The site on this DUF739 family protein from Macrococcus brunensis posed a problem of mixed chemistry. Aromatic and aliphatic side chains lay among charged groups and exposed backbone, spread over helices and loops, so a binder had to meet oily and polar surface at once.

Target sequence: MVNLFCTENRTERNESMEEVFDYEKLRSRMKECGFSQDNLAKSASIGRTSLSLKLNNKVAFTQTDMRRISKVLFIAAEEIGPYFFTPLVQKTELKGRGG

The starting design, a 74-residue helical minibinder: DAERADRLFRRFVLSEYRPYLRAYEEQGRSPEIRRQILSDLEWLYRVARSNGYERGAELVLELMREIEREAEAQ

Predicted starting complex, target first:
């Protein structure tokens, strides 16, 4: 059995948030459902500071976080990708198309 | 962007799955922990399929098959 997990061992110096996510859809859903960050943190049993760090790409959401938030905000499984896994397109790249 | 989202999803799956696999092996491959891991992987599989993460879905499915094969071999 090839252990896929071992191929990513010490060869990845940056195992944390090198890749960042665009949480605009999640923030919009919070607004639609009437949740502040503080209220969402309470309802999803996530620390207030922890949620702030996660929404600002300082710490990654866990699977438990995603499931809890999805339950509170009524996000179906098929919607998880757009909310939690949308890659952040750097704003300078968007501005590079000038217009 | 779809490929980048798929890559990020796969990194997430591996990051979440490593601690669970370690616990599963260290605790004598407890049926309760195995069931929990499979439940988590089923949810992730649905996420991958629903969002078009083809390689992510393949990764998750292979992990599920591997765990199920080990359980059947015992």

All structures and outcomes here were predicted by a model, and none was measured.

Binder helix 1 laid L8, F9 and F12 against a target patch including F21, M66, F85 and P87. Helix 2 set W43 and V47 against the target's I80, with D40 and N51 making polar contacts on either side.

Trial 1 made the edit L8M in helix 1, where the leucine touched the target's E19, F21 and P87. Predicted affinity hardly changed, and the leucine stayed. Methionine reached the same residues, while the salt bridge to target E19 passed from binder R4 to R11. The two similarly sized hydrophobic side chains seemed interchangeable here.

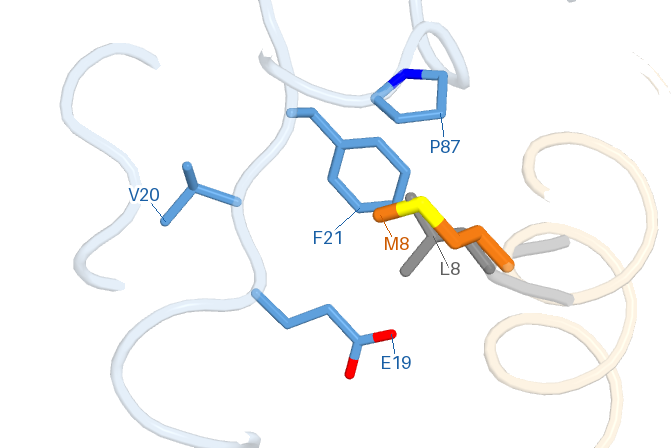
L8M, with the old side chain in gray, the new one in orange, and target residues E19, V20, F21 and P87 in blue. Here and below, any dashes link polar atoms that lie close in one sampled model; the description keeps to bonds found in a majority of the models.

Trial 2, S50A, replaced a helix 2 serine resting against the target's E78. It came out ahead in the prediction and was carried forward. Alanine kept the same contact, so the gain may have come from its stronger helix preference, or from no longer having to strip water from a hydroxyl.

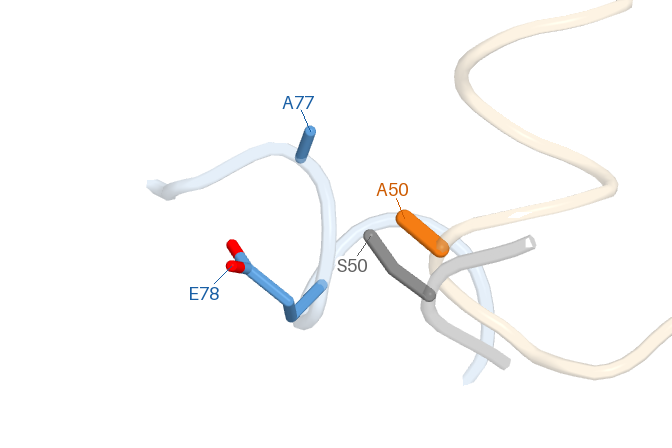
S50A beside target residues A77 and E78.

In trial 3, D40A removed a helix 2 aspartate that formed a salt bridge with the target's R67 and met Q63 through packing and a backbone hydrogen bond. The variant was level with the best design so far in silico and was set aside. Alanine only grazed Q63, but the binder shifted and its W43 reached target M66, perhaps offsetting the loss.

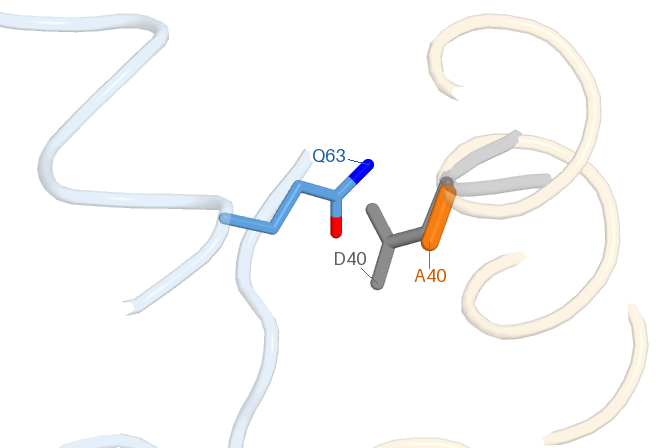
D40A near target Q63, with the old binder laid onto the new pose.

Trial 4 tested N51E in helix 2. The asparagine hydrogen-bonded to the target backbone at A77 and G81 and leaned on E78. Predicted affinity decreased sharply, and the edit was dropped. Glutamate lay against target G81 and P82 without those bonds, and binder Y53 lost touch with G81. A carboxylate cannot donate hydrogen bonds as an amide does, and its charge probably sat poorly near the target's E78 and E79.

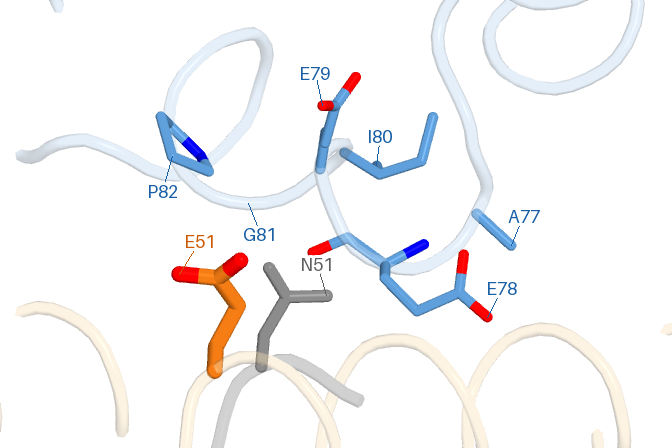
N51E against the target stretch from A77 to P82.

Trial 5, D40F, put an aromatic ring in place of the aspartate that engaged the target's Q63 and R67. The prediction was essentially a tie, so the aspartate remained. In a shifted pose, phenylalanine lay against Q63, binder S39 hydrogen-bonded to R67, and binder W43 picked up target M66, while binder L44 left Q63. With alanine also tolerated, the salt bridge looked dispensable.

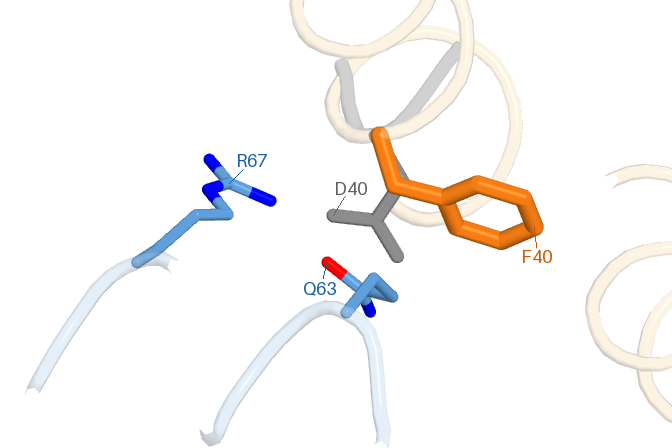
D40F with target Q63 and R67, the old binder superposed on the new pose.

Trial 6 was L8W, enlarging a leucine that by then contacted the target's F21 and P87. This was a poorer predicted binder and was not kept. Tryptophan retained both partners and added target M17, but the pose moved. Since methionine had fitted, the bulky, rigid indole probably cost more in overall fit than its extra contact returned.

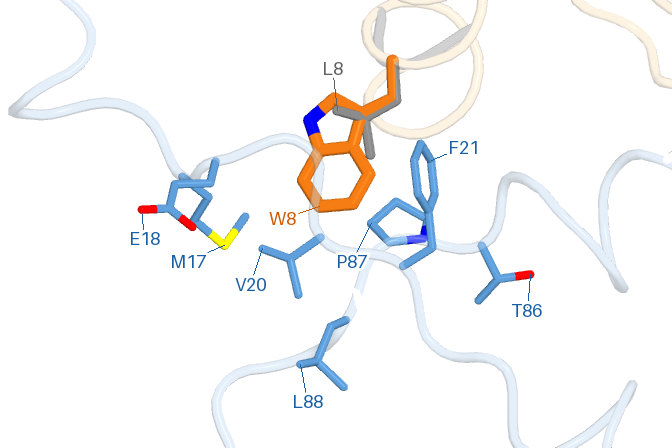
L8W among target residues including M17, F21 and P87, with the old binder laid onto the new pose.

Trial 7 combined W43N+L44Y in helix 2. The tryptophan spanned the target's Q63, R67 and I80, and the leucine touched Q63. The pair underperformed badly in silico and was discarded. The model could no longer place the binder reliably. Losing the broad indole surface was a plausible cause, as was crowding by tyrosine, but the two effects could not be separated.

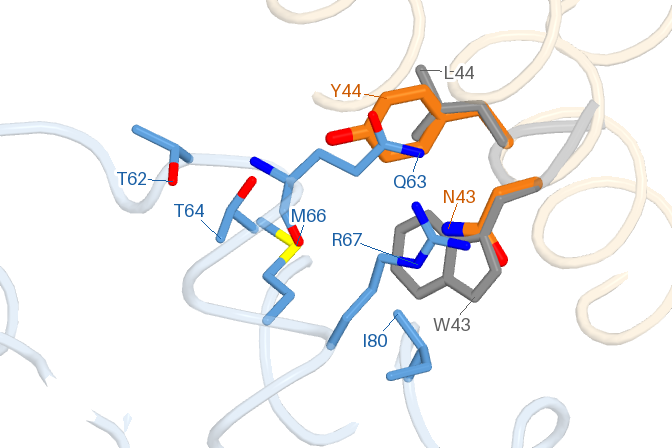
W43N+L44Y laid onto the earlier design's pose, near target residues including Q63, M66, R67 and I80.

In trial 8, V47E changed the helix 2 valine that sat against the target's I80. It came out far behind in the prediction, and valine was retained. No dependable binding arrangement emerged, probably because a charged group is costly to bury against an aliphatic side chain.

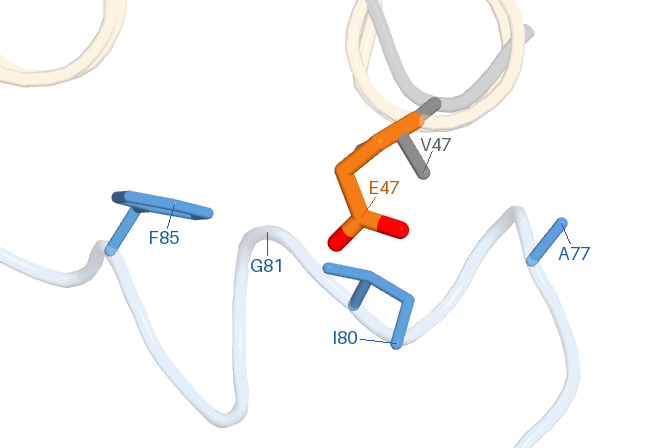
V47E placed on the earlier design's pose, with target A77, I80, G81 and F85.

Trial 9 introduced A5Q in helix 1, where alanine touched the target's P87. Predicted affinity increased, and the edit joined S50A. The binder resettled with glutamine against target F85, while its Y53 came away from target G81. The longer side chain may have helped by covering more of the aromatic ring.

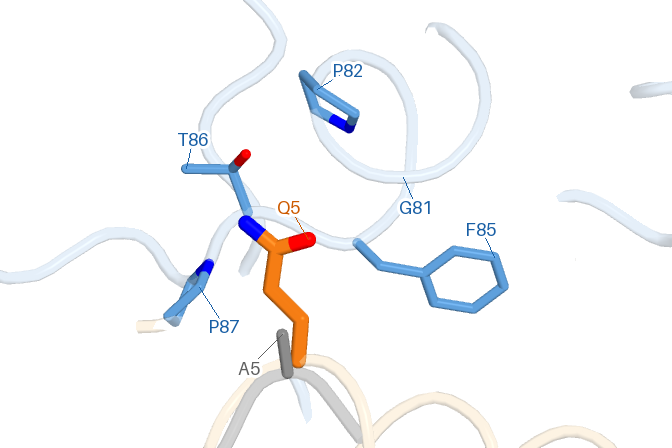
A5Q with target G81, P82, F85, T86 and P87, the old binder overlaid on the new pose.

Trial 10, F9N, exchanged the helix 1 phenylalanine that contacted the target's F85 for a small amide. The result was a much poorer predicted binder and went no further. Its position on the target became uncertain, suggesting that the contact between the two rings helped anchor the helix.

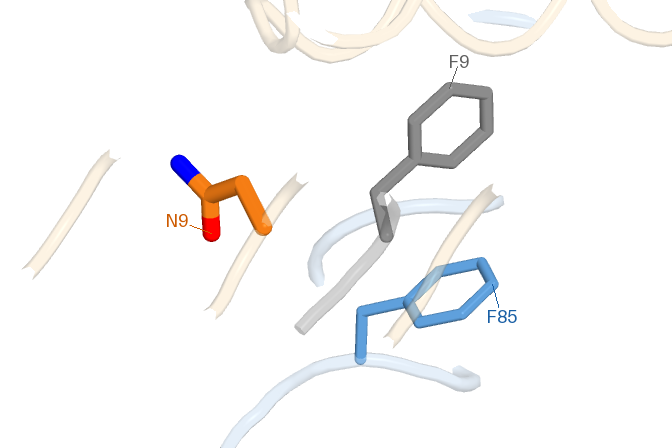
F9N beside target F85, laid onto the earlier design's pose.

Trial 11 made P19S, at a helix 1 proline with no consistent target contact. It outperformed the best design so far in silico and was adopted. Serine had no lasting contact either, but the pose adjusted: binder R4 paired with target E19, binder E16 settled against target Q63, and binder D40 lost its backbone hydrogen bond to Q63. Proline strains a helix, so removing it may have let helix 1 seat better.

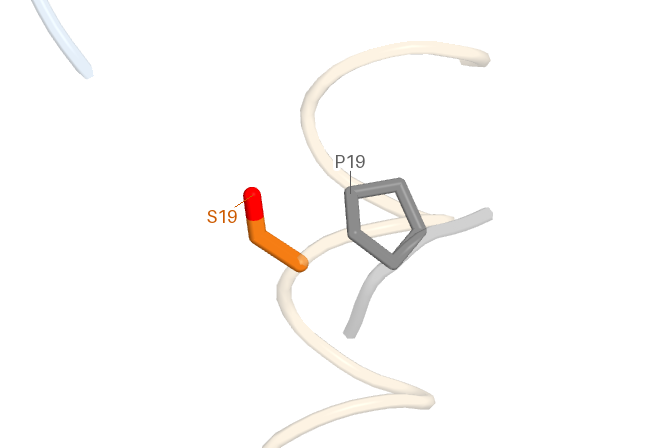
P19S, with the old binder laid onto the new pose and no target residue close enough to draw.

Trial 12 tried F9V, offering the target's F85 a small aliphatic partner in place of the binder's ring. Predicted affinity decreased steeply, so phenylalanine stayed. Valine still touched F85, but the interface rearranged. Binder Q5 left F85 for target G81 and T86, binder L8 moved onto F85, and binder F12 and E16 both lost target T62. Valine apparently filled too little space to hold the helix in position.

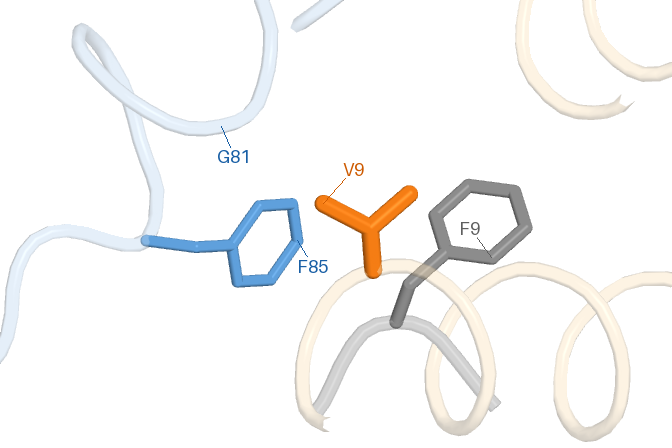
F9V with target G81 and F85.

In trial 13, L21R placed a charge at a helix 1 leucine that had no persistent target contact in the best design so far. It came out neither ahead nor behind in the prediction and was left out. The pose shifted, but arginine found no regular partner, which probably explained the indifference.

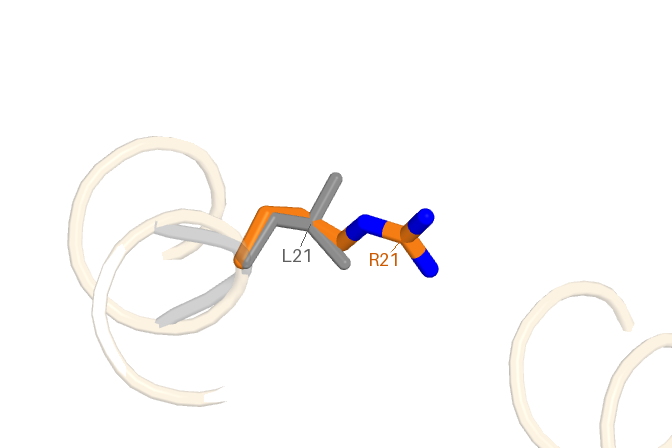
L21R, with the old binder superposed on the new pose and no target residue within drawing range.

Trial 14, S15G, altered another helix 1 residue without a stable target contact. Predicted affinity stayed about the same, and serine was kept. Glycine likewise made no lasting contact, although the binder moved and its R4 lost the salt bridge to target E19. That pairing seemed to contribute little.

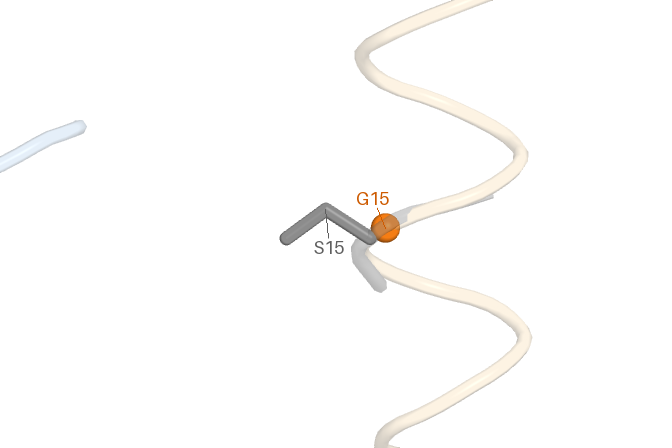
S15G, with no target residue near enough to show.

Trial 15 was F9I, substituting isoleucine for the ring that lay against the target's F85. It underperformed by a wide margin in silico and was rejected. Isoleucine reached F85, but the pose changed and binder E16 lost target T62. Taken with asparagine and valine, this suggested that hydrophobicity alone was insufficient, and that the ring's size and flat shape mattered.

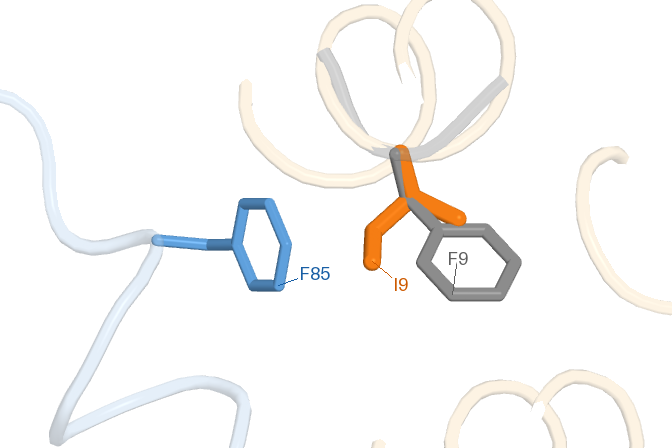
F9I beside target F85, with the old binder laid onto the new pose.

Trial 16 paired R4E+D40A. The helix 1 arginine formed a salt bridge with the target's E19 and touched P87, while the helix 2 aspartate paired with the target's R67 and touched Q63. The combination was a better predicted binder, and both edits were kept. Glutamate merely brushed P87, and alanine scarcely reached Q63 and R67, so the contacts did not explain the gain. D40A alone had been neutral in an earlier design, but R4E was never tried alone, and neither could be given the credit.

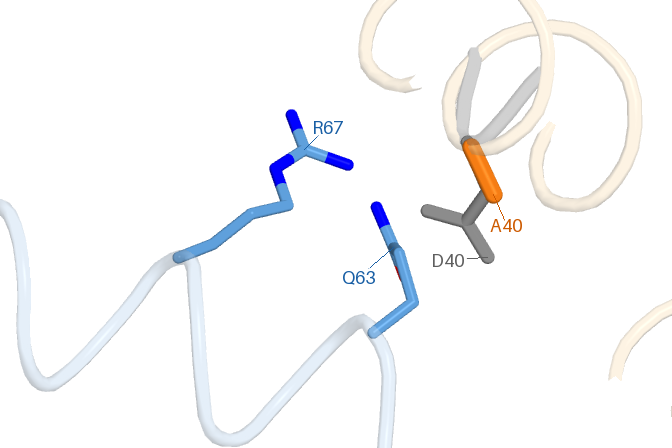
The D40A edit with target Q63 and R67, the old binder overlaid on the new pose.

The best design overall carried R4E+A5Q+P19S+D40A+S50A. It came out far ahead of the starting design in the prediction, with a confidently modelled interface.

Its sequence: DAEEQDRLFRRFVLSEYRSYLRAYEEQGRSPEIRRQILSALEWLYRVARANGYERGAELVLELMREIEREAEAQ

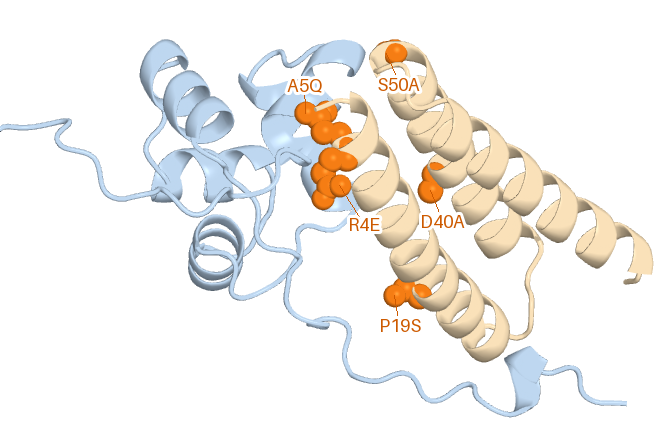
The whole final complex, with the target in pale blue, the binder in pale orange, and side chains that differ from the start as orange spheres.

The predictions favored a hydrophobic core shared between two binder helices. On helix 1, that meant phenylalanine at position 9 against target F85, glutamine rather than alanine beside it at 5, and leucine or methionine at 8 against target F21 and P87. Binder F12 and E16 covered target T62 and Q63, though neither was edited. On helix 2, it meant keeping the W43 and L44 pair around target Q63, a nonpolar side chain such as valine at 47 against target I80, alanine at 50, and asparagine at 51 to hydrogen-bond with the target backbone. Away from the interface, serine was preferred to proline at 19, and the salt bridges from binder positions 4 and 40 could be given up. The changes the predictions argued against were a smaller, nonaromatic residue at 9, tryptophan at 8, glutamate at 47 or 51, and the combination W43N+L44Y.